# Design review: a minibinder against a CBS domain-containing protein from Bacteroidota

Target sequence: MNPDTPIREIMTTNLITVGPDRTVEAIQELFRENEFHHIPVVDRGERLIGIISKEDVFKLSYVLSLQTTGKKYSEKEYQSLKATDIMTRYPVTLDPDDTVGLAADIFLANKFHALPIVEDDQLMGLVTTHDLLSYRFGEPMPPKQEEVFEEEL

Starting binder sequence: SLALILEIVRYIVAPFKEAGIDPDEAARYFEEVYEESKSKTPEERFELAIAWLENIKGRVGKDEKYLSKLSPKKIEQFARILTYFLNEAQ

Backbone model:
């Protein structure tokens, strides 16, 4: 594994993103229909303005499901919630020329599992812990040494 | 943890080693930022991170090869990384 590998070589570029006005209900459906756990929020210029995790949406849905005290958290209020109401603003990002080693250390040091990749405010891709695992397992495991042959060379 | 933050610092400055930035020395100086940050607000921690990165940029000198890698937007990006971890360490 080469920790100096540029992020551009492993990042996911075929992304599903949402605009700031996408409803939380639509976002929840996107998470149900797909295997990804994070959705970047972008403006009309494809500039990153936030990120939403699957966990963020499920925590909101759990609170709503508790049926607290006849209080209507209300179907009206829930149906009006948008990406900008729940997104993490100012997410930690890297750029395509940053290294896999830096991304790995960031993931080891914290609780989030995805890094938007941004250059000049433009969303270029996303790196997840899954992408790092795929990169690591995409390299051959060192062969179990047949000691004699390698030592003679 | 402080050890993980310092590894991130080393990765951030590694591209500037040939410009005279010793990653281990940079990490030791960042320990001072870490200690100072304990008494600061999140906004003040961001300002500390910016100041530390501007110091690195100043030490790189005038070589455009390295200065372009520390544009104002890149400094902000790195400062947000460092600030995130300073905040989490509290």
């Amino acid at each position: 594994m080469n920790p100096d590998t540029p992020i551009r070589e492993i990042m996911t570029t075929n992304l599903i993103t949402v605009g700031p006005d996408r409803t939380v209900e639509a976002i929840q459906e996107l998470f149900r229909e797909n295997e990804f756990h994070h959705i970047p929020v972008v403006d009309r210029g494809e500039r990153l303005i936030g990120i939403i995790s699957k966990e963020d949406v499920f925590k909101l849905s759990y609170v709503l499901s508790l049926q607290t005290t006849g209080k209507k958290y209300s179907e009206k209020e829930y149906q009006s919630l948008k990406a900008t109401d729940i997104m993490t603003r100012y997410p930690v990002t890297l750029d395509p020329d940053d290294t896999v080693g830096l991304a790995a250390d960031i993931f080891l040091a914290n609780k989030f599992h995805a890094l938007p990749i941004v250059e000049d405010d433009q969303l270029m891709g996303l790196v997840t812990t899954h992408d790092l695992l795929s990169y690591r397992f995409g390299e051959p495991m060192p062969p179990k040494q047949e000691e004699v042959f390698e030592e003679e060379l | 943890s402080l050890a993980l933050i310092l590894e991130i610092v080393r990765y951030i400055v590694a591209p500037f080693k040939e410009a005279g930035i010793d990653p281990d020395e940079a990490a030791r100086y960042f320990e001072e930022v870490y200690e100072e940050s304990k008494s600061k607000t999140p906004e003040e921690r961001f300002e500390l991170a910016i100041a530390w990165l501007e110091n690195i940029k100043g030490r790189v000198g005038k070589d455009e090869k390295y200065l372009s890698k520390l544009s104002p937007k890149k400094i902000e990006q790195f400062a947000r990384i460092l600030t995130y971890f300073l905040n989490e360490a509290q």

All structures and binding effects described here, however plausible, were computed rather than measured.

## Binder helices 1 and 5

Round 1 swapped binder Ile12 to Leu in the starting design, and the variant's predicted affinity declined. Ile12, on helix 1, had only grazed target Leu102, yet with leucine the binder could not be placed reliably. So light a contact did not explain the loss. The start remained the current lead.

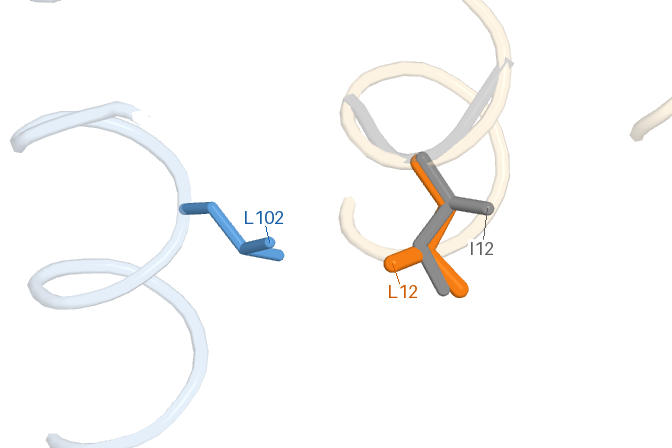
Binder Ile12 to Leu beside target Leu102, with the old side chain in gray, the new one in orange and the target in blue. Only one of the repeated predictions is pictured each time, with dashes for its possible hydrogen bonds; the text follows the consensus of the predictions, so the two can differ.

In round 2, given Phe85 to Tyr on binder helix 5, modelled binding dropped sharply. Phe85 had rested against target Ile106 and Ala109, whereas the variant had no dependable binding mode. The added hydroxyl may have been too bulky or too polar for that hydrophobic spot, and the swap was dropped.

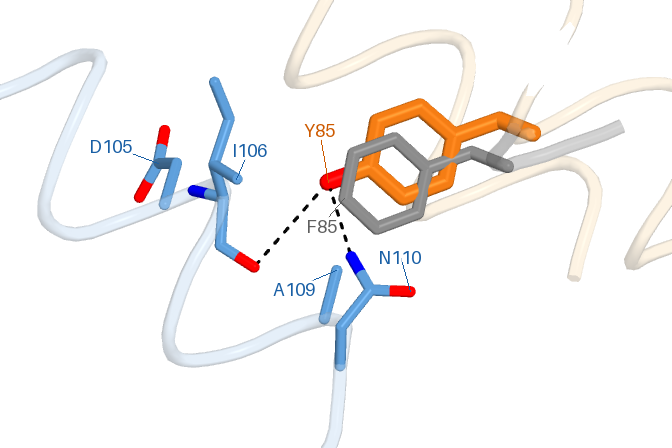
Binder Phe85 to Tyr, with target Asp105, Ile106, Ala109 and Asn110.

According to the structural model, round 3's swap of binder Lys74 to Phe greatly decreased binding. The helix 5 lysine had formed salt bridges with target Asp95 and Asp98, in an acidic loop. An uncharged ring cannot replace those bridges, which probably explains why the complex became uncertain. Lys74 was kept.

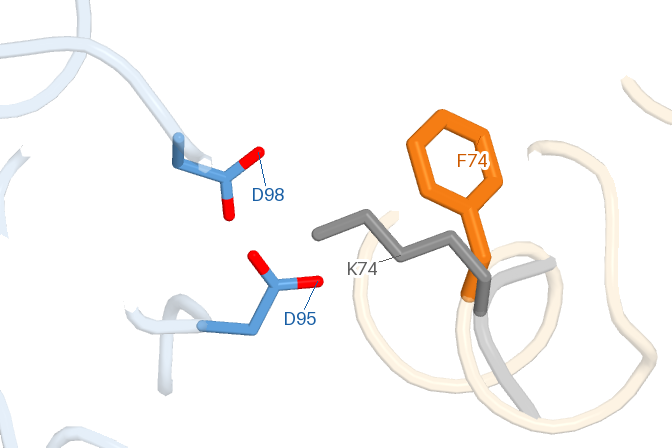
Binder Lys74 to Phe near target Asp95 and Asp98, with the variant laid onto the earlier design's pose.

Round 4 tried binder Lys74 to Asn, and computed affinity fell steeply. Again no clear placement emerged. Asparagine is polar but short and neutral, so the two swaps together suggested that the target's aspartates called for lysine's charge and reach. The current lead was unchanged.

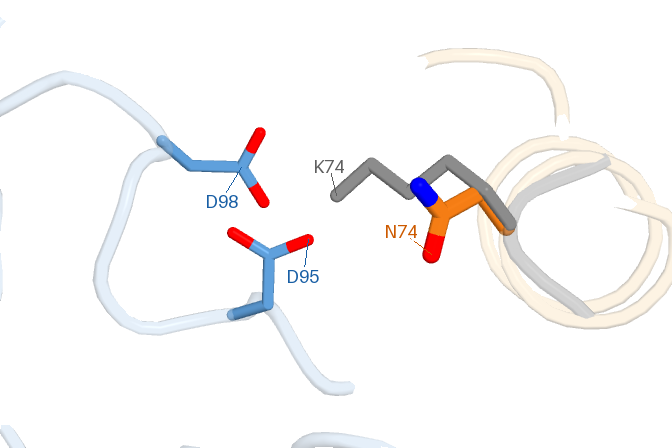
Binder Lys74 to Asn near target Asp95 and Asp98, with the variant superposed on the earlier pose.

Round 5 combined binder Ile8 to Tyr, Phe78 to Trp and Arg80 to Trp, and predicted binding dropped heavily. Ile8 had nestled against target Leu102, Asp105 and Ile106. Phe78 had only brushed target Asp98 and Leu102, and Arg80 had been similarly marginal at target Tyr90 and Val92. The variant had no convincing fit and was set aside. The larger aromatics may have crowded the interface, but no single swap could be blamed.

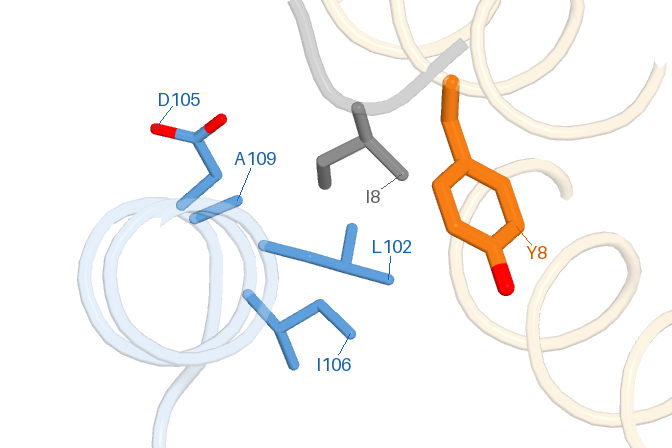
Binder Ile8 to Tyr, with target Leu102, Asp105, Ile106 and Ala109.

## Around target Asp105

In round 6, the model indicated that binder Tyr11 to His greatly increased binding. Tyrosine had lain against target Gly101, Leu102 and Asp105 without a hydrogen bond. Histidine stayed against Gly101 and Leu102 and hydrogen-bonded to Asp105. Its smaller ring apparently put a donor where the carboxylate on this target helix could use it. The variant became the current lead.

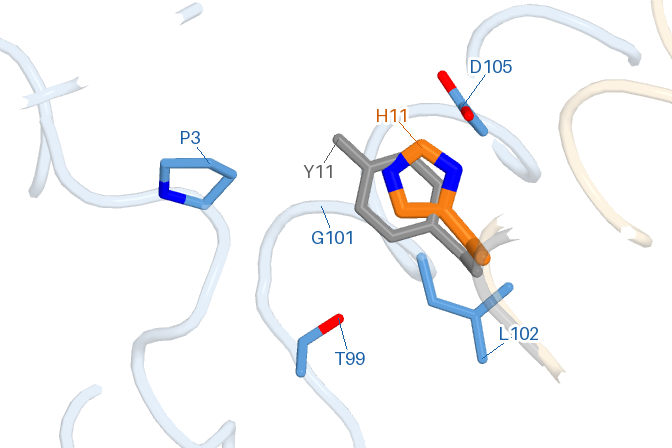
Binder Tyr11 to His, with target residues including Gly101, Leu102 and Asp105.

For round 7's variant, binder Glu7 to Arg, predicted affinity improved. Glutamate had held a negative charge near target Asp105, and arginine turned that likely repulsion into a salt bridge. Binder His11, a helical turn away, also settled against Asp105 and gained a hydrogen bond to the backbone of target Gly101. Arg7 was carried forward.

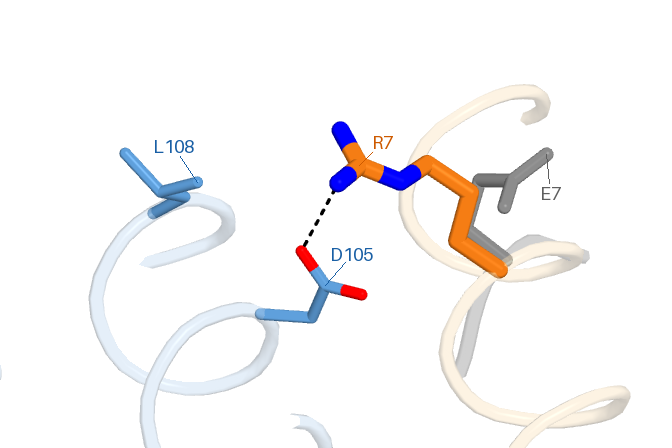
Binder Glu7 to Arg, with target Asp105 and Leu108.

Round 8 returned binder His11 to Tyr, and modelled binding dropped sharply. Tyrosine still covered target Gly101, Leu102 and Asp105, but the hydrogen bonds to Asp105 and the Gly101 backbone were gone. Hydrogen bonding here therefore seemed to matter even with binder Arg7 present, and His11 stayed.

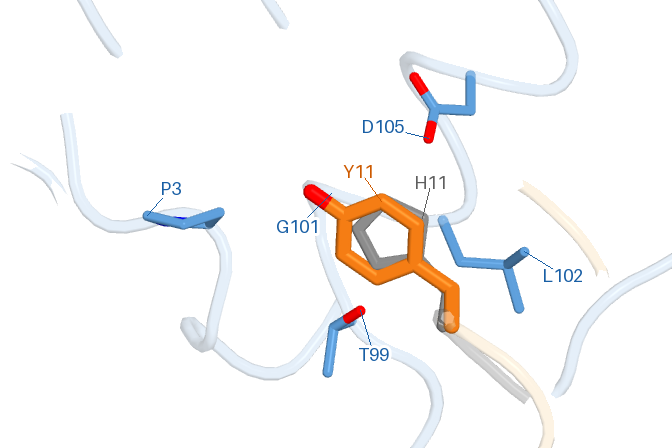
Binder His11 to Tyr, with target residues including Gly101, Leu102 and Asp105.

## The target loops facing helix 5

According to the model, round 9's binder swaps of Ile8 to His, Gln77 to His and Glu88 to Ile greatly decreased binding. Ile8 had contacted target Asp105 and Ile106. Gln77 had hydrogen-bonded to target Thr93 and the backbones of Leu94 and Val118, while binder Glu88 had no consistent partner. The variant could not be positioned with confidence and was discarded. Lost hydrophobic contact or broken hydrogen bonds were plausible causes, but this round could not separate them.

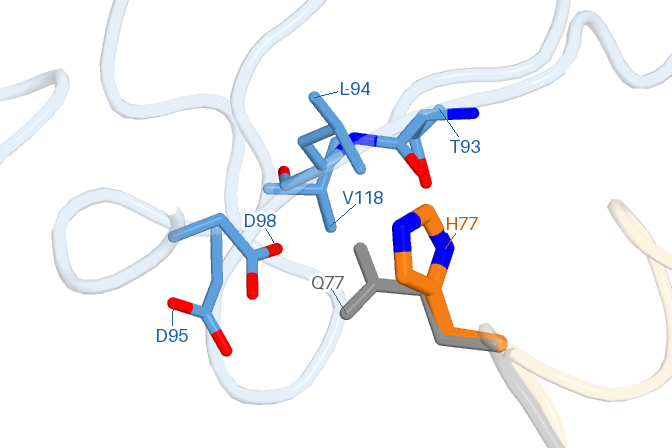
Binder Gln77 to His near target Thr93, Leu94 and Val118, with the variant laid onto the earlier pose.

For round 10's variant, binder Phe78 to Arg, computed affinity held steady. Where phenylalanine had skimmed target Asp98 and Leu102, arginine formed a salt bridge with Asp98, and binder Arg80 came against target Tyr90. However, binder Lys74 lost its own bridge to Asp98, and His11 lost its bond to the target's Gly101 backbone. The gains and losses may have cancelled, and the current lead stood.

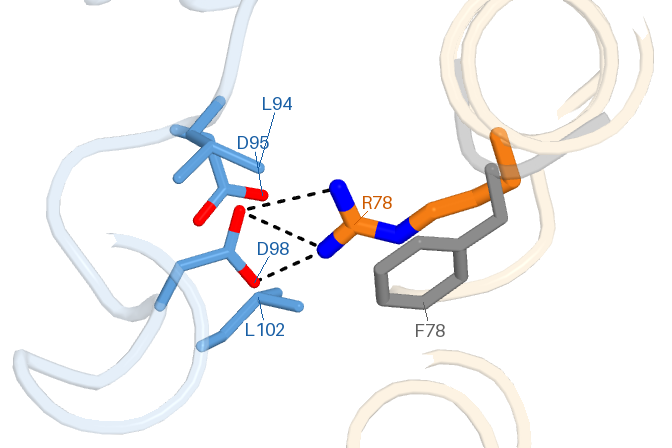
Binder Phe78 to Arg, with target Leu94, Asp95, Asp98 and Leu102.

In round 11, given binder Leu4 to Val, Phe78 to Arg and Tyr84 to His, predicted binding rose. Leu4 had leaned on target Leu108 and Ala109, whereas valine scarcely reached Ala109. Arg78 again paired with target Asp98. His84 kept tyrosine's contacts with target Val92, Asn110 and Phe112 and added a hydrogen bond to Asn110.

Elsewhere, binder Lys73 gained contact with target Asp120 and Asp121, as did Arg80 with target Tyr90. Binder Ile8 drew away from target Ile106, Lys74 lay less closely against target Asp95, and His11 lost its bond to target Gly101. Since Arg78 alone had been neutral, the His84 hydrogen bond was a possible explanation, but it was not isolated. All three swaps entered the current lead.

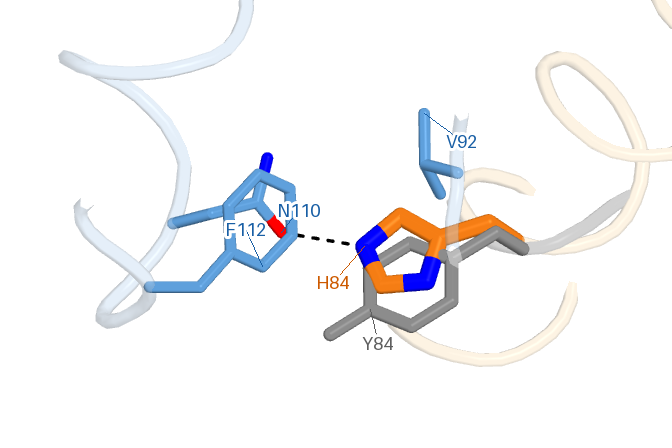
Binder Tyr84 to His, with target Val92, Asn110 and Phe112.

Round 12 swapped binder Gln77 to Leu, which decreased binding in the model. Glutamine had hydrogen-bonded to target Thr93 and the Leu94 backbone, while leucine simply sat against Leu94. Binder His11 regained its bond to target Gly101, but Arg80 left target Tyr90. The loop's polar groups probably favored an amide over a hydrocarbon of similar size, and Gln77 was retained.

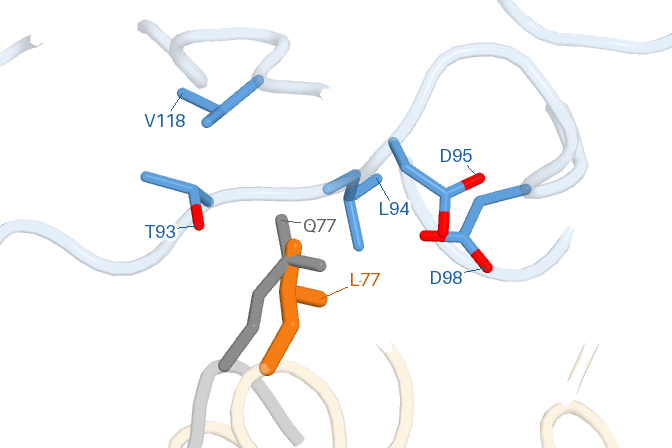
Binder Gln77 to Leu, with target residues including Thr93, Leu94 and Asp95.

## The target helix and its flanks

For round 13's variant, binder His11 to Met, predicted affinity declined steeply. Histidine had touched target Leu102 and hydrogen-bonded to Asp105. Methionine spread across target Gly101, Leu102 and Asp105 but had no side-chain donor to offer. As with tyrosine, covering the site seemed a poor substitute for the hydrogen bond, so His11 remained.

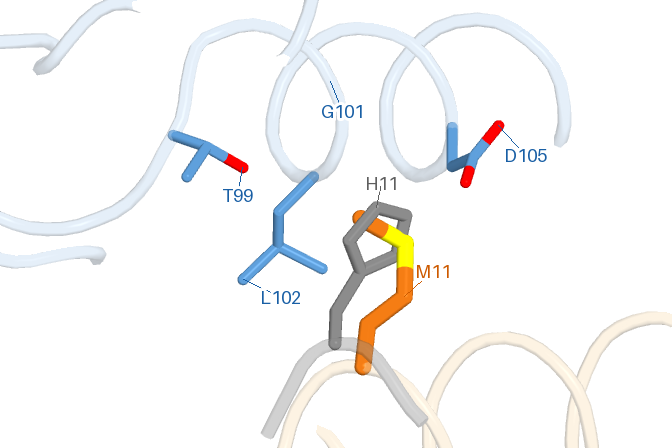
Binder His11 to Met, with target Thr99, Gly101, Leu102 and Asp105.

In round 14, given binder Phe85 to Ala, modelled binding rose. The ring's contacts with target Ile106 and Ala109 gave way to faint ones with Ala109 and Asn110. Meanwhile, binder Val4 closed in on target Asp105, Leu108 and Ala109. Binder Lys73 lost contact with target Asp120, and Gln77 and His84 lost their respective hydrogen bonds to the target's Leu94 backbone and Asn110.

Taken with the tyrosine result, this suggested that bulk at binder position 85 hindered helix 1 from seating closely. Ala85 joined the current lead.

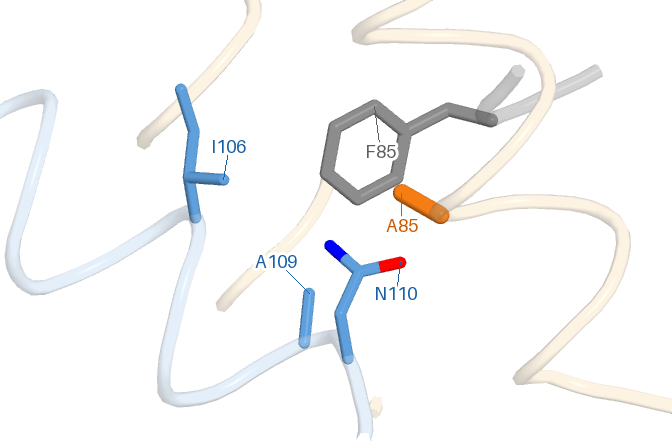
Binder Phe85 to Ala, with target Ile106, Ala109 and Asn110.

According to the model, round 15's swap of binder Ile81 to Val left binding essentially unaffected. Both side chains met target Val92 and Ile106, so the smaller branched hydrophobe seemed sufficient for this patch. The current lead kept Ile81.

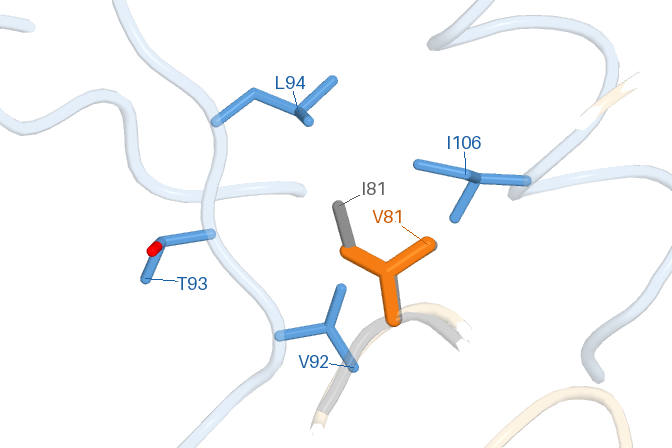
Binder Ile81 to Val near target Val92 and Ile106, with the old binder laid onto the new pose.

Round 16 tried binder Glu88 to Arg, and computed affinity held steady. Glutamate by now lay against target Asn110 and Lys111. Arginine kept the Lys111 contact despite bringing like charges together, perhaps because solvent screened these flexible side chains. The swap was not adopted.

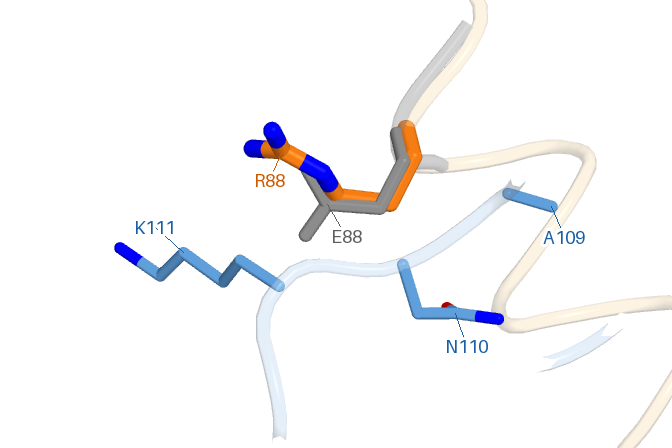
Binder Glu88 to Arg, with target Ala109, Asn110 and Lys111.

In round 17, given binder Val4 to His, predicted binding stayed level. Histidine retained valine's contacts with target Leu108 and Ala109 but not Asp105. The site appeared to have room for a larger, more polar group without rewarding it, and Val4 stayed.

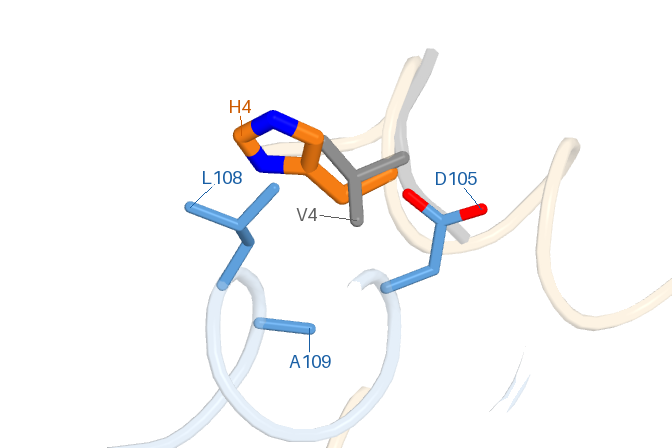
Binder Val4 to His, with target Asp105, Leu108 and Ala109.

Round 18 swapped binder Val4 to Thr, which left modelled binding about the same. Threonine, close to valine in shape, met the same target residues, Asp105, Leu108 and Ala109. Its hydroxyl brought no evident benefit, and the current lead was unchanged.

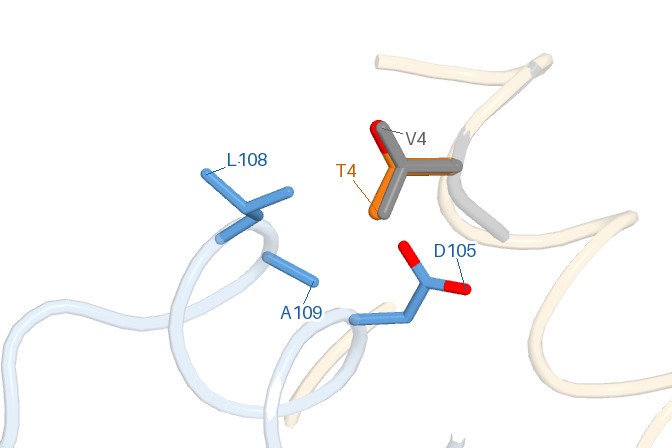
Binder Val4 to Thr, with target Asp105, Leu108 and Ala109.

## The interface as a whole

The best design was the round 14 variant, which carried Leu4 to Val, Glu7 to Arg, Tyr11 to His, Phe78 to Arg, Tyr84 to His and Phe85 to Ala. It was predicted to bind far better than the start, with a confidently modelled interface.

Its sequence: SLAVILRIVRHIVAPFKEAGIDPDEAARYFEEVYEESKSKTPEERFELAIAWLENIKGRVGKDEKYLSKLSPKKIEQRARILTHALNEAQ

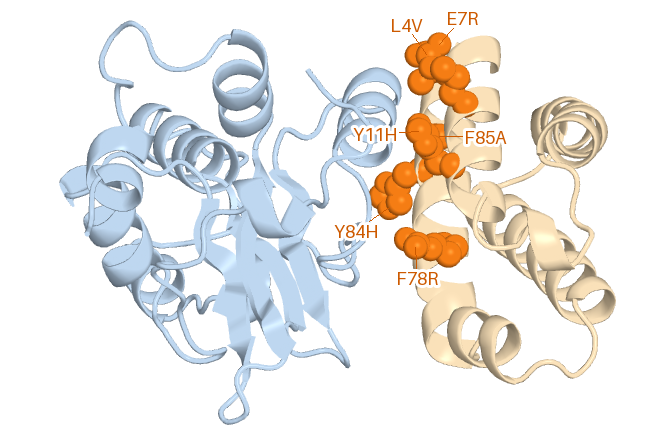
The whole final complex, with the target in pale blue, the binder in pale orange and side chains that differ from the start as orange spheres.

On binder helix 1, the predictions favored polar partners for target Asp105: a hydrogen-bonding histidine at position 11 and a salt-bridging arginine at 7. Isoleucine was preferred to leucine at 12. Ile8 lay against target Asp105 and Ile106, though it was only ever replaced alongside other swaps. Binder position 4 accepted valine, threonine or histidine.

On helix 5, they favored a positive Lys74 facing target Asp95, a hydrogen-bonding Gln77 at target Thr93, and a small residue at binder position 85. Either isoleucine or valine served at 81, against target Val92 and Ile106. Binder Arg78 and His84 belonged to a favorable combination without proven individual benefit, and position 88 tolerated either charge.

The choices the predictions weighed against in the binder were an acid at 7, tyrosine or methionine at 11, neutral replacements at 74, leucine at 77, aromatic bulk at 85, and large aromatics introduced together at 8, 78 and 80.